# Reading a Minibinder Interface on a Pseudomonas Adhesin

The target is an adhesin from Pseudomonas, possibly a single domain of it.

Target sequence: MSLPYPEPPRENAPDLESTDQAVKIWISAITNPITPVRGATVERFPIADLLDAQNNVVKSGGTFTLVSPLPKPPNVTVQTQPGTAMNGYVKVENVQANITVVCRFTPHSPYSHLTGTYTLNIQPR

Starting minibinder, the first current lead: NKEEEEAHYSKRFVVLIKDKEITNAKNLIRNMTPEQLERLRKRIAKKYGKKYSKKFSKAVKEVKAEQ

Computed backbone of the complex, before any changes:
Amino acid sequence: MSLPYPEPPRENAPDLESTDQAVKIWISAITNPITPVRGATVERFPIADLLDAQNNVVKSGGTFTLVSPLPKPPNVTVQTQPGTAMNGYVKVENVQANITVVCRFTPHSPYSHLTGTYTLNIQPR
Amino acid sequence: NKEEEEAHYSKRFVVLIKDKEITNAKNLIRNMTPEQLERLRKRIAKKYGKKYSKKFSKAVKEVKAEQ
């Protein structure tokens, strides 16, 4: 939708909740790979939203879990975080070698089929 | 696409601020480059107004101070 330029300032909150069905998931993206200094700790806070056909947010909870590597390395932490969106947390401590951490957002019913994958590709230098 | 991605980041930031989820809002932007942050600030100012772009700038400053 195109508006007159410049757009007038707005003080009201955006229209953020949809009554329509969710049809897709949006996940915060990261640029791959990342190249921290060897020994560094990497932390990321992925976030996801379910969207209807008009890209409005459909409110949903969900979980954030590790897909790989399995078994979980002792220096990798993956947690679901609290909040009104689906929030994730990934930490990789003392990175010494290349590692790809794959995680999944799984919305709660009835949207559990709208999963999304978050991939963190670390190539220390 | 990149335009839709940046539009959603701006929307998500504003929602988090509105809902008083300041820590989550700061986490959303924590790993962005200066170029990404400036594009996002401009989009927030244009779409959601100066109130929210000022809050965005404050969040950026706070994240920088924590690093």

Nothing here was measured: the structures are computed, and each effect comes from comparing how a structure prediction model scores the interfaces.

## 1. H8P + Y48W + K51R

On the binder's first helix, H8 packs against the target's W26 and D49 and hydrogen-bonds to D49. Y48, in a loop, packs on the target's P14, and K51, on the last helix, only grazes E11. What happens when all three change together, as H8P + Y48W + K51R?

The variant is predicted to bind much worse, so the starting design remains the current lead. The pose shifts: P8 now rests on the target's Y5 and W26, W48 grazes P9 and R10, and R51 packs on E11. Binder residue E5 loses its contacts with W26, and K11 its hydrogen bond to the backbone of N55. Proline's side chain cannot hydrogen-bond to D49, which may contribute, though the three substitutions cannot be separated.

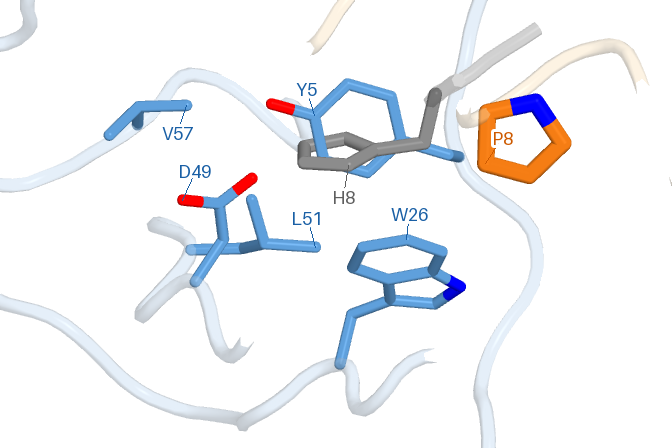
H8P on the binder, with target residues Y5, W26, D49, L51 and V57; the old side chain is gray, the new one orange and the target blue. These views use one predicted model apiece and draw its polar contacts as dashes; the text counts only contacts that most of the models share.

## 2. V14M + K18W + N27L

Can bulkier or greasier side chains improve the edges of the interface? V14 and K18, on the first helix, pack on the target's P14 and A13, while N27, on the second, packs on F45. The variant is V14M + K18W + N27L.

Predicted affinity is much lower, and the current lead stands. The model settles on no reliable placement for this variant, so there are no new contacts to interpret and no way to say which substitution matters most.

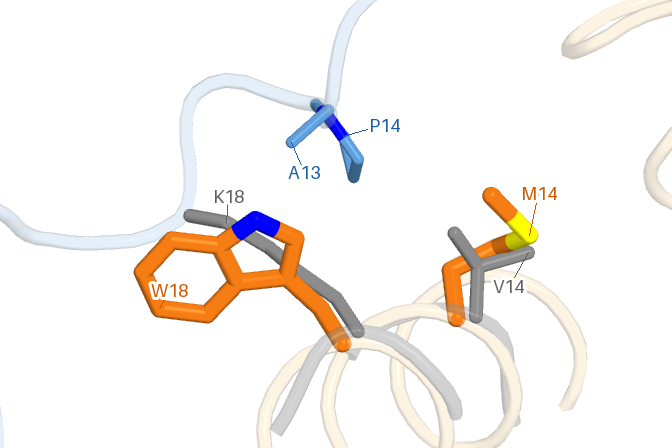
V14M and K18W near target residues A13 and P14, with the variant laid onto the earlier design's pose.

## 3. V15L

V15 sits mid-helix and packs on the target's L16. What does one extra carbon do there, in V15L?

This substitution is computed to be favorable, and V15L becomes the current lead. The reason isn't obvious at the position itself, where L15 makes only light contact with the target's P14 and V57. Elsewhere, binder R12 now also packs on A85 and D19 hydrogen-bonds to T84, while N31 loses its hydrogen bond to R44. Perhaps the larger side chain helps its neighbors settle.

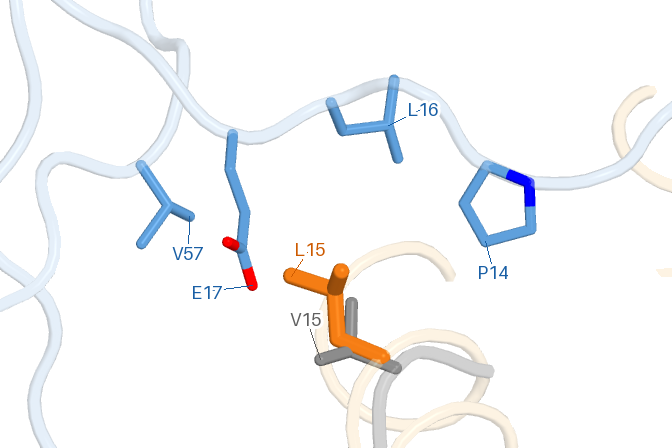
V15L beside target residues P14, L16, E17 and V57.

## 4. H8E + K11E + K47A

In the current lead, H8 packs on the target's W26, D49 and L51 and hydrogen-bonds to D49. K11 hydrogen-bonds to the backbone of N55, and K47, on the third helix, has no steady contact with the target. Would acids serve at positions 8 and 11, in H8E + K11E + K47A?

The combination is computed to be strongly unfavorable, and the lead is unchanged. No trustworthy pose emerges, so the contacts cannot explain the drop. One plausible factor is charge: E8 would bring a negative side chain toward the already negative D49.

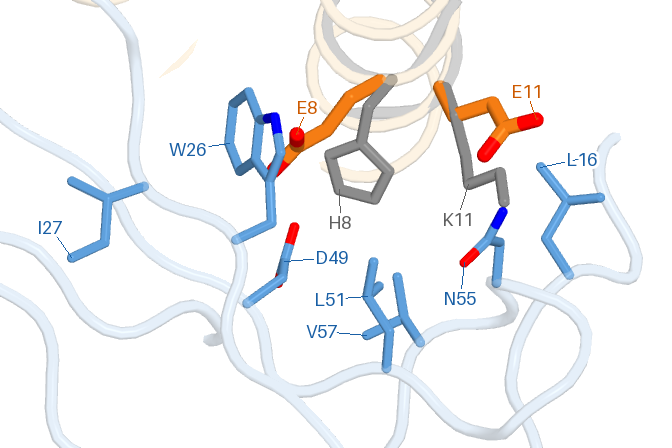
H8E and K11E near target residues L16, W26, I27, D49, L51, N55 and V57, with the variant laid onto the earlier design's pose.

## 5. E5M + K18L + G49T

Near the start of the first helix, E5 packs on the target's W26 and A29 and hydrogen-bonds to W26 and to the backbone of A29. K18 packs on P14, and G49, in a loop, has no steady contact with the target. Does the interface need E5's polarity, or will a flexible, greasy side chain do, as in E5M + K18L + G49T?

The variant is predicted to bind much worse, and V15L remains the lead. M5 keeps only its packing on A29, L18 grazes A13 and P14, and T49 still makes no steady contact. Binder L15 gains packing on L16, but R12 loses A85. Methionine cannot replace glutamate's hydrogen bonds, a likely part of the loss.

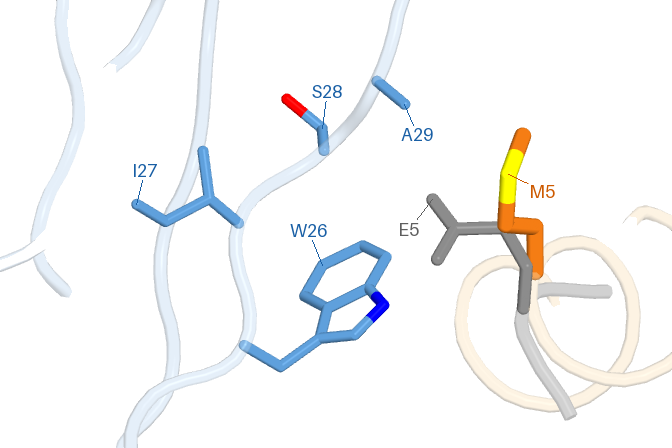
E5M beside target residues W26, I27, S28 and A29.

## 6. R12S

R12, on the first helix, packs on the target's I47 and A85 and forms a salt bridge with D49. How much of that can a small polar residue preserve, in R12S?

Very little, it seems: predicted affinity is much lower, and the lead holds. S12 still hydrogen-bonds to D49, but the packing and the salt bridge are gone. Binder H8 stops packing on D49 and V14 on P14, and new contacts by D19, N24 and L28 do not make up for it. Serine is probably too short, and it lacks the charge to pair with D49.

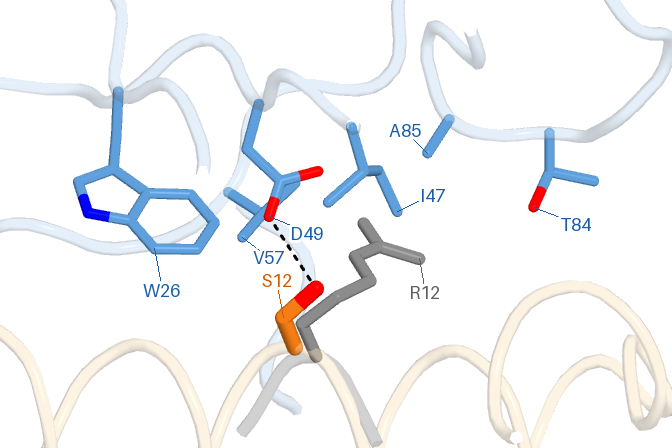
R12S beside target residues W26, I47, D49, V57, T84 and A85.

## 7. E4L + N27E + Y48V

E4 makes slight contact with the target's N55, N27 packs on F45, and Y48 packs on P14. What if the variant takes E4L + N27E + Y48V?

It is computed to be strongly unfavorable, so nothing carries forward. The pose shifts. L4 has no steady contact, E27 still packs on F45, and V48 moves to N12. Binder residues E5, V14 and N31 lose their packing on W26, P14 and R44. Valine lacks tyrosine's aromatic ring for packing on P14, which may matter, but the substitutions came together.

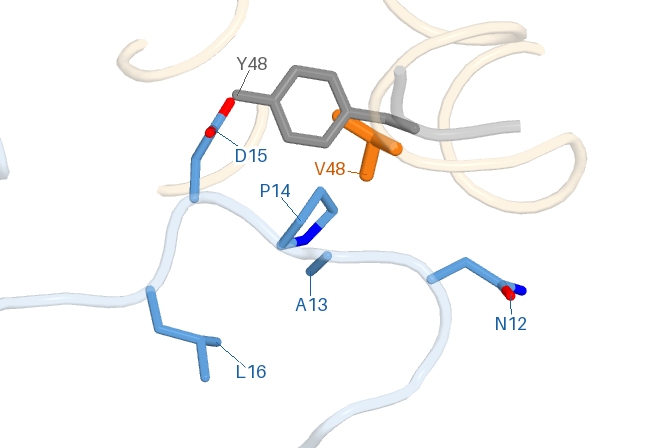
Y48V near target residues N12, A13, P14, D15 and L16.

## 8. E5L + L16W + N31Q

Position 5 returns, this time with leucine. E5 still has its hydrogen bonds to W26 and the backbone of A29; L16, on the same helix, grazes the target's I47 and T84; N31, in a loop, packs on R44. Where does E5L + L16W + N31Q land?

It is predicted to bind worse, and the lead stays put. L5 packs on W26 and S28 without hydrogen bonds, W16 packs on I47, and Q31 reaches both R44 and F45. Binder Y9 also loses its hydrogen bond to the backbone of A29. The added packing apparently doesn't repay the lost polar contacts.

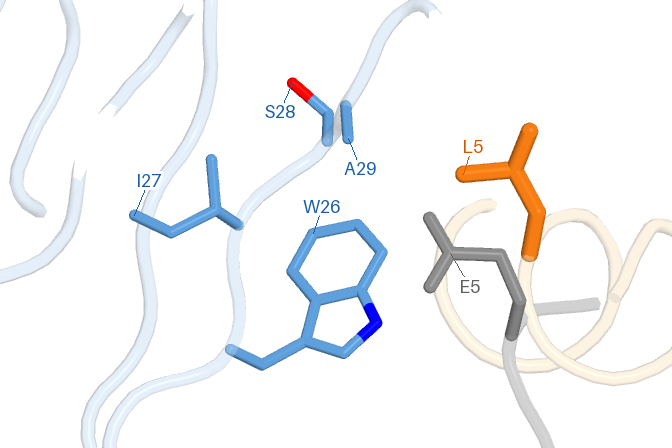
E5L beside target residues W26, I27, S28 and A29.

## 9. D19Q

Late in the first helix, D19 hydrogen-bonds to the target's T84 but also sits near E17, which carries the same negative charge. Is the charge worth keeping, or does D19Q do as well?

Predicted affinity is about the same, so the lead is kept. Q19 packs on T84 without the hydrogen bond. Losing that bond may be balanced by relief from the like charge of E17.

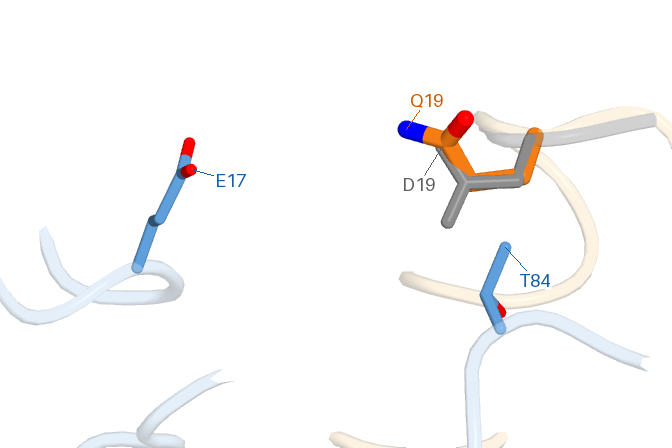
D19Q beside target residues E17 and T84.

## 10. E21N

E21, in the loop after the first helix, packs on the target's G83 and T84 and hydrogen-bonds to both the side chain and the backbone of T84. Can a shorter, neutral relative stand in, as E21N?

The substitution is computed to be strongly unfavorable and is not adopted. N21 only skims P82 and G83, and both hydrogen bonds to T84 vanish. Asparagine is probably too short to keep them.

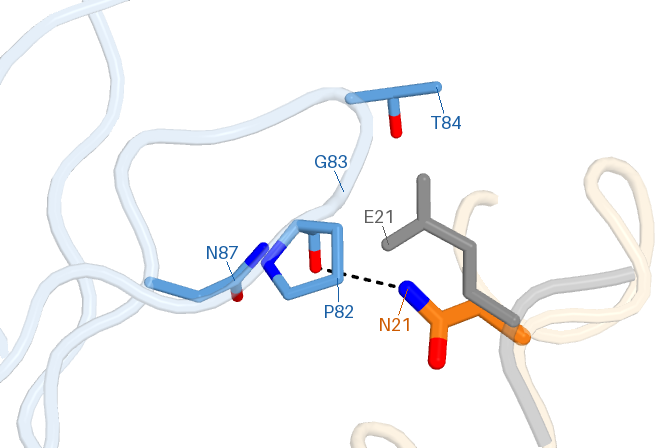
E21N beside target residues P82, G83, T84 and N87.

## 11. R12Y

Serine removed both bulk and charge from position 12. What if the bulk stays and only the charge goes, with R12Y?

This variant is predicted to bind much worse, and R12 remains in the lead. Y12 does pack on the target's I47, D49 and A85, but the salt bridge is missing and the pose shifts. Binder D19 trades its hydrogen bond to T84 for a salt bridge with K59. The likely reason is that neutral tyrosine cannot pair with the charge on D49.

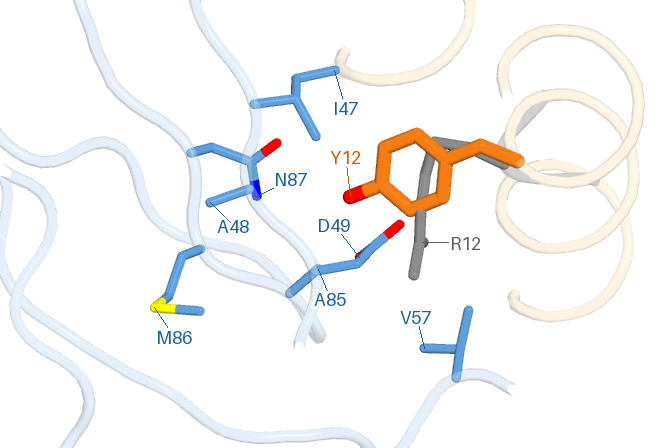
R12Y beside target residues I47, A48, D49, V57, A85, M86 and N87.

## 12. E5D + Y9V + T33E

Now position 5 keeps its acid but loses a carbon. E5 contacts W26 and A29 as before; Y9, one turn along, packs on the target's W26 and S28 and hydrogen-bonds to the backbone of A29; T33, in a loop, has no steady contact. How does E5D + Y9V + T33E compare?

It is computed to be favorable, and all three substitutions join V15L in the current lead. Oddly, the contacts thin out: D5 keeps only its hydrogen bond to W26, V9 packs on W26 alone, and E33 touches nothing steadily. The contacts therefore don't explain the gain, and none of the three can claim it.

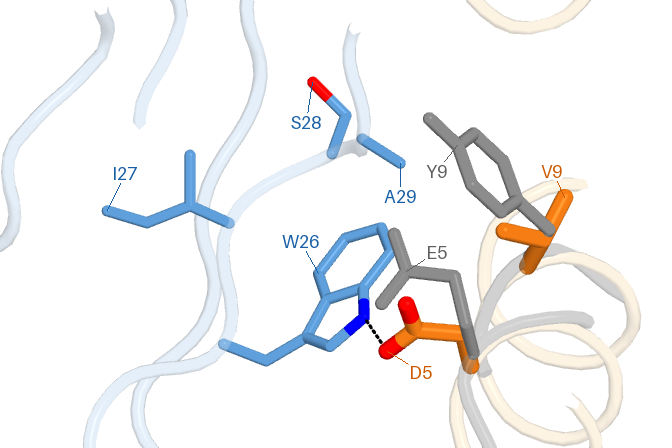
E5D and Y9V beside target residues W26, I27, S28 and A29.

## 13. N31D

N31 packs on the target's positively charged R44. Would a negative charge help, in N31D?

Predicted affinity is much lower, so N31 stays. Yet D31 keeps the packing, forms a salt bridge with R44 and hydrogen-bonds to the backbone of F45. These contacts look better, not worse, and don't account for the result. Repulsion from the nearby acidic E43 is one possibility.

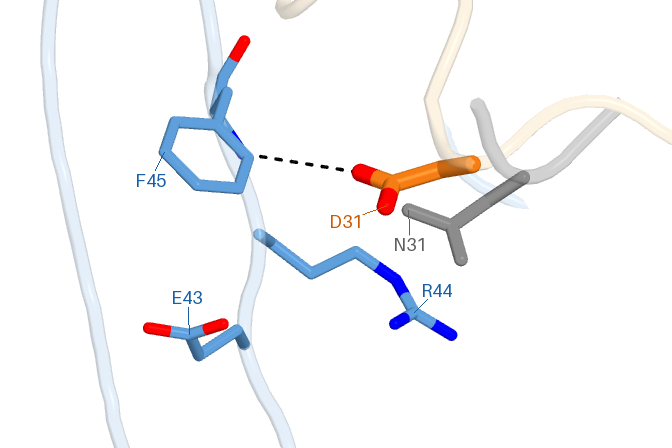
N31D beside target residues E43, R44 and F45.

## 14. H8V + E21A + N31D

H8 still packs on W26, D49 and L51 and hydrogen-bonds to D49, E21 still holds T84, and N31 still packs on R44. What does H8V + E21A + N31D do to these three sites at once?

The variant is predicted to bind much worse, and the lead is untouched. V8 packs on W26 and L51 but not D49, A21 drifts to slight contact with E7 and P8, and D31 pairs with R44 while packing on I30. The pose shifts, and binder R12 loses its packing on I47 and A85. Valine and alanine cannot make the side-chain hydrogen bonds they replace, a probable part of the cost.

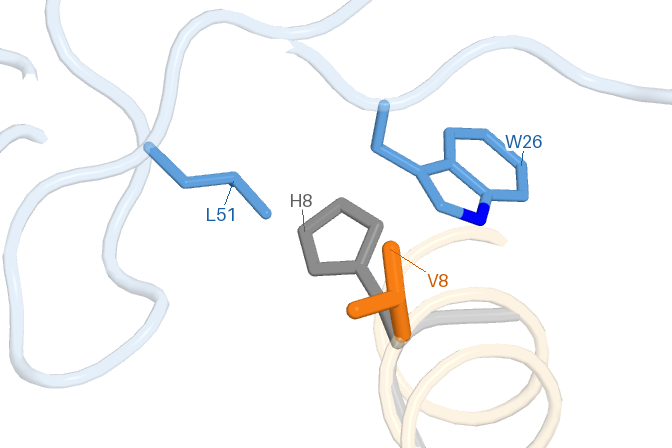
H8V near target residues W26 and L51, with the old binder laid onto the new pose.

## 15. R12Y + L16I + Y48W

R12 packs on I47 and A85 and pairs with D49, L16 grazes I47 and T84, and Y48 no longer has a steady contact with the target. Does tyrosine at position 12 fare differently in this company, as R12Y + L16I + Y48W?

The combination is computed to be strongly unfavorable, leaving the lead as it was. The model gives no dependable pose, so the contacts offer no explanation. Losing the charge that pairs with D49 is a reasonable suspect.

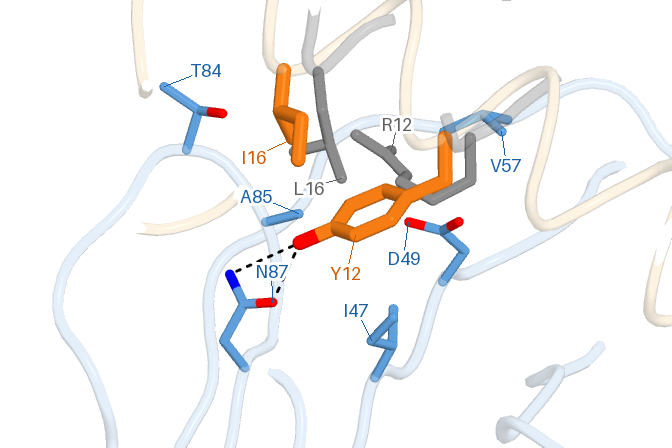
R12Y and L16I near target residues I47, D49, V57, T84, A85 and N87.

## 16. H8F + L15I + R30K

Is an aromatic ring enough at position 8? H8 contacts W26, D49 and L51, L15 packs on the target's L16, and R30, on the second helix, grazes F45. The variant is H8F + L15I + R30K.

It is predicted to bind worse, and the lead survives. F8 packs on W26, L51 and N55, I15 on L16 and V57, and K30 on F45. Packing is plentiful, but phenylalanine cannot hydrogen-bond to D49 through its side chain, which may be part of the shortfall.

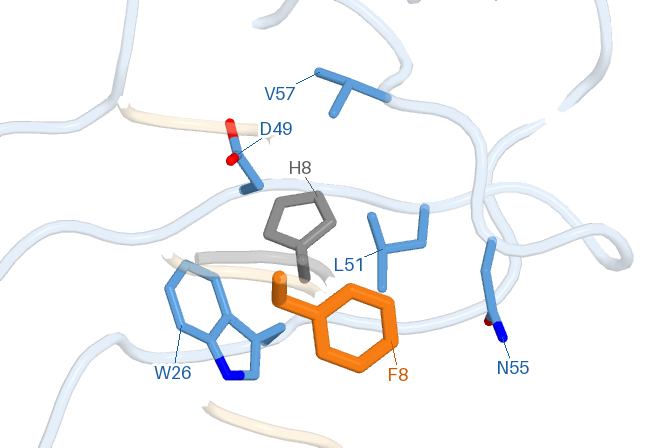
H8F beside target residues W26, D49, L51, N55 and V57.

## 17. N31W

Aspartate has been tried at position 31, where N31 packs on R44. What about a large aromatic, N31W?

There is essentially no change in predicted affinity, so the lead keeps N31. W31 still packs on R44 and hydrogen-bonds to the backbone of E43. Its neutral side chain seems to be tolerated despite its size.

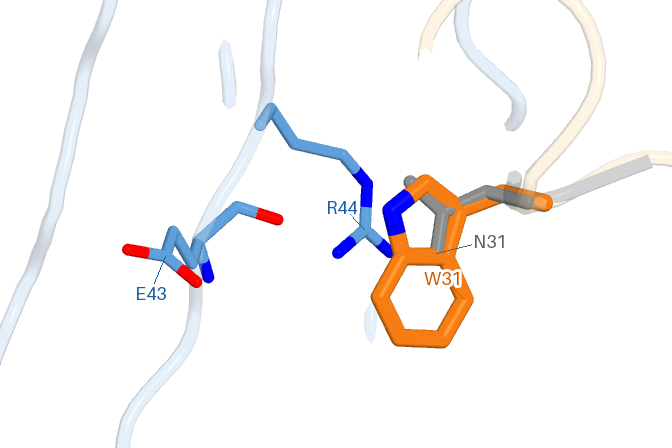
N31W beside target residues E43 and R44.

## 18. E21K

E21 packs on G83 and T84 and hydrogen-bonds to T84's side chain and backbone. If length is what counts, could lysine do the job, in E21K?

Predicted affinity is much lower, and the lead is retained. K21 merely brushes T84. Since neither a shorter neutral side chain nor a long positive one works here, the carboxylate itself appears to matter, along with its reach.

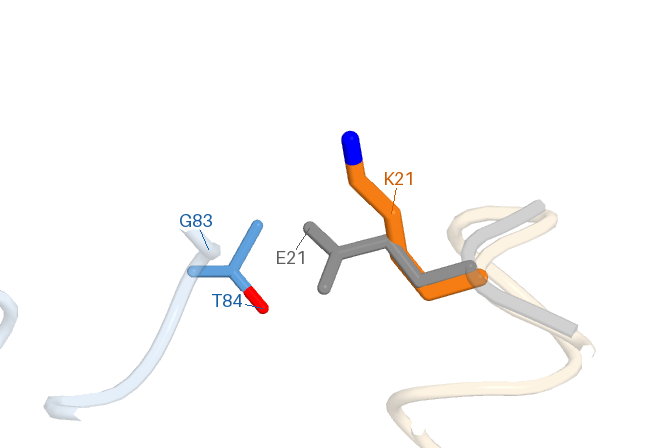
E21K beside target residues G83 and T84.

## The best design and what this target wants

The overall best is the variant carrying V15L + E5D + Y9V + T33E, predicted to bind much better than the starting design.

Final design: NKEEDEAHVSKRFVLLIKDKEITNAKNLIRNMEPEQLERLRKRIAKKYGKKYSKKFSKAVKEVKAEQ

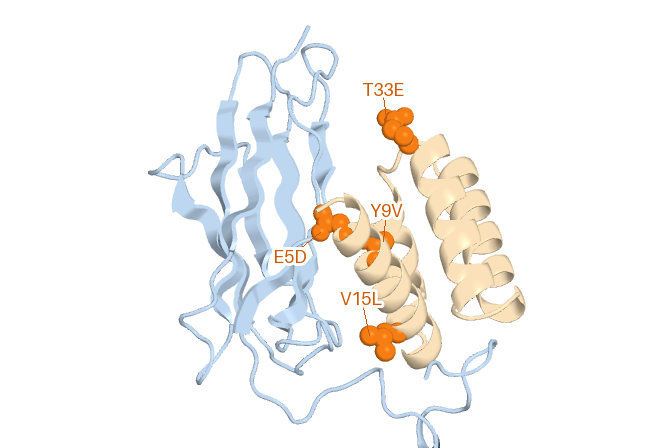
The whole final complex, with the target in pale blue, the binder in pale orange and the side chains that differ from the start as orange spheres.

The predictions favor a first helix that combines charge, polarity and modest packing. The clearest requirement is arginine at position 12, long enough to pack on the target's I47 and A85 and positive enough to pair with D49. Serine and tyrosine each fail there alone. Equally clear is glutamate at position 21, which holds T84; asparagine and lysine both lose that grip.

Other lessons are softer. Leucine at position 15 is favored over valine on its own, while isoleucine appeared only in a mixed variant that fell. An acid at position 5, hydrogen-bonded to W26, looks preferable to methionine or leucine, though every change there came with others. The same caution applies to histidine at position 8: proline, glutamate, valine and phenylalanine all sat in losing combinations. K11, bonded to the backbone of N55, was replaced only once, also in a group.

Position 31 tolerates asparagine or tryptophan but not aspartate, despite the salt bridge aspartate gains with R44. Position 19 accepts aspartate or glutamine equally. What the predictions advise against is giving up the charge at 12 or the carboxylate at 21, and trusting a new contact to mean a better binder.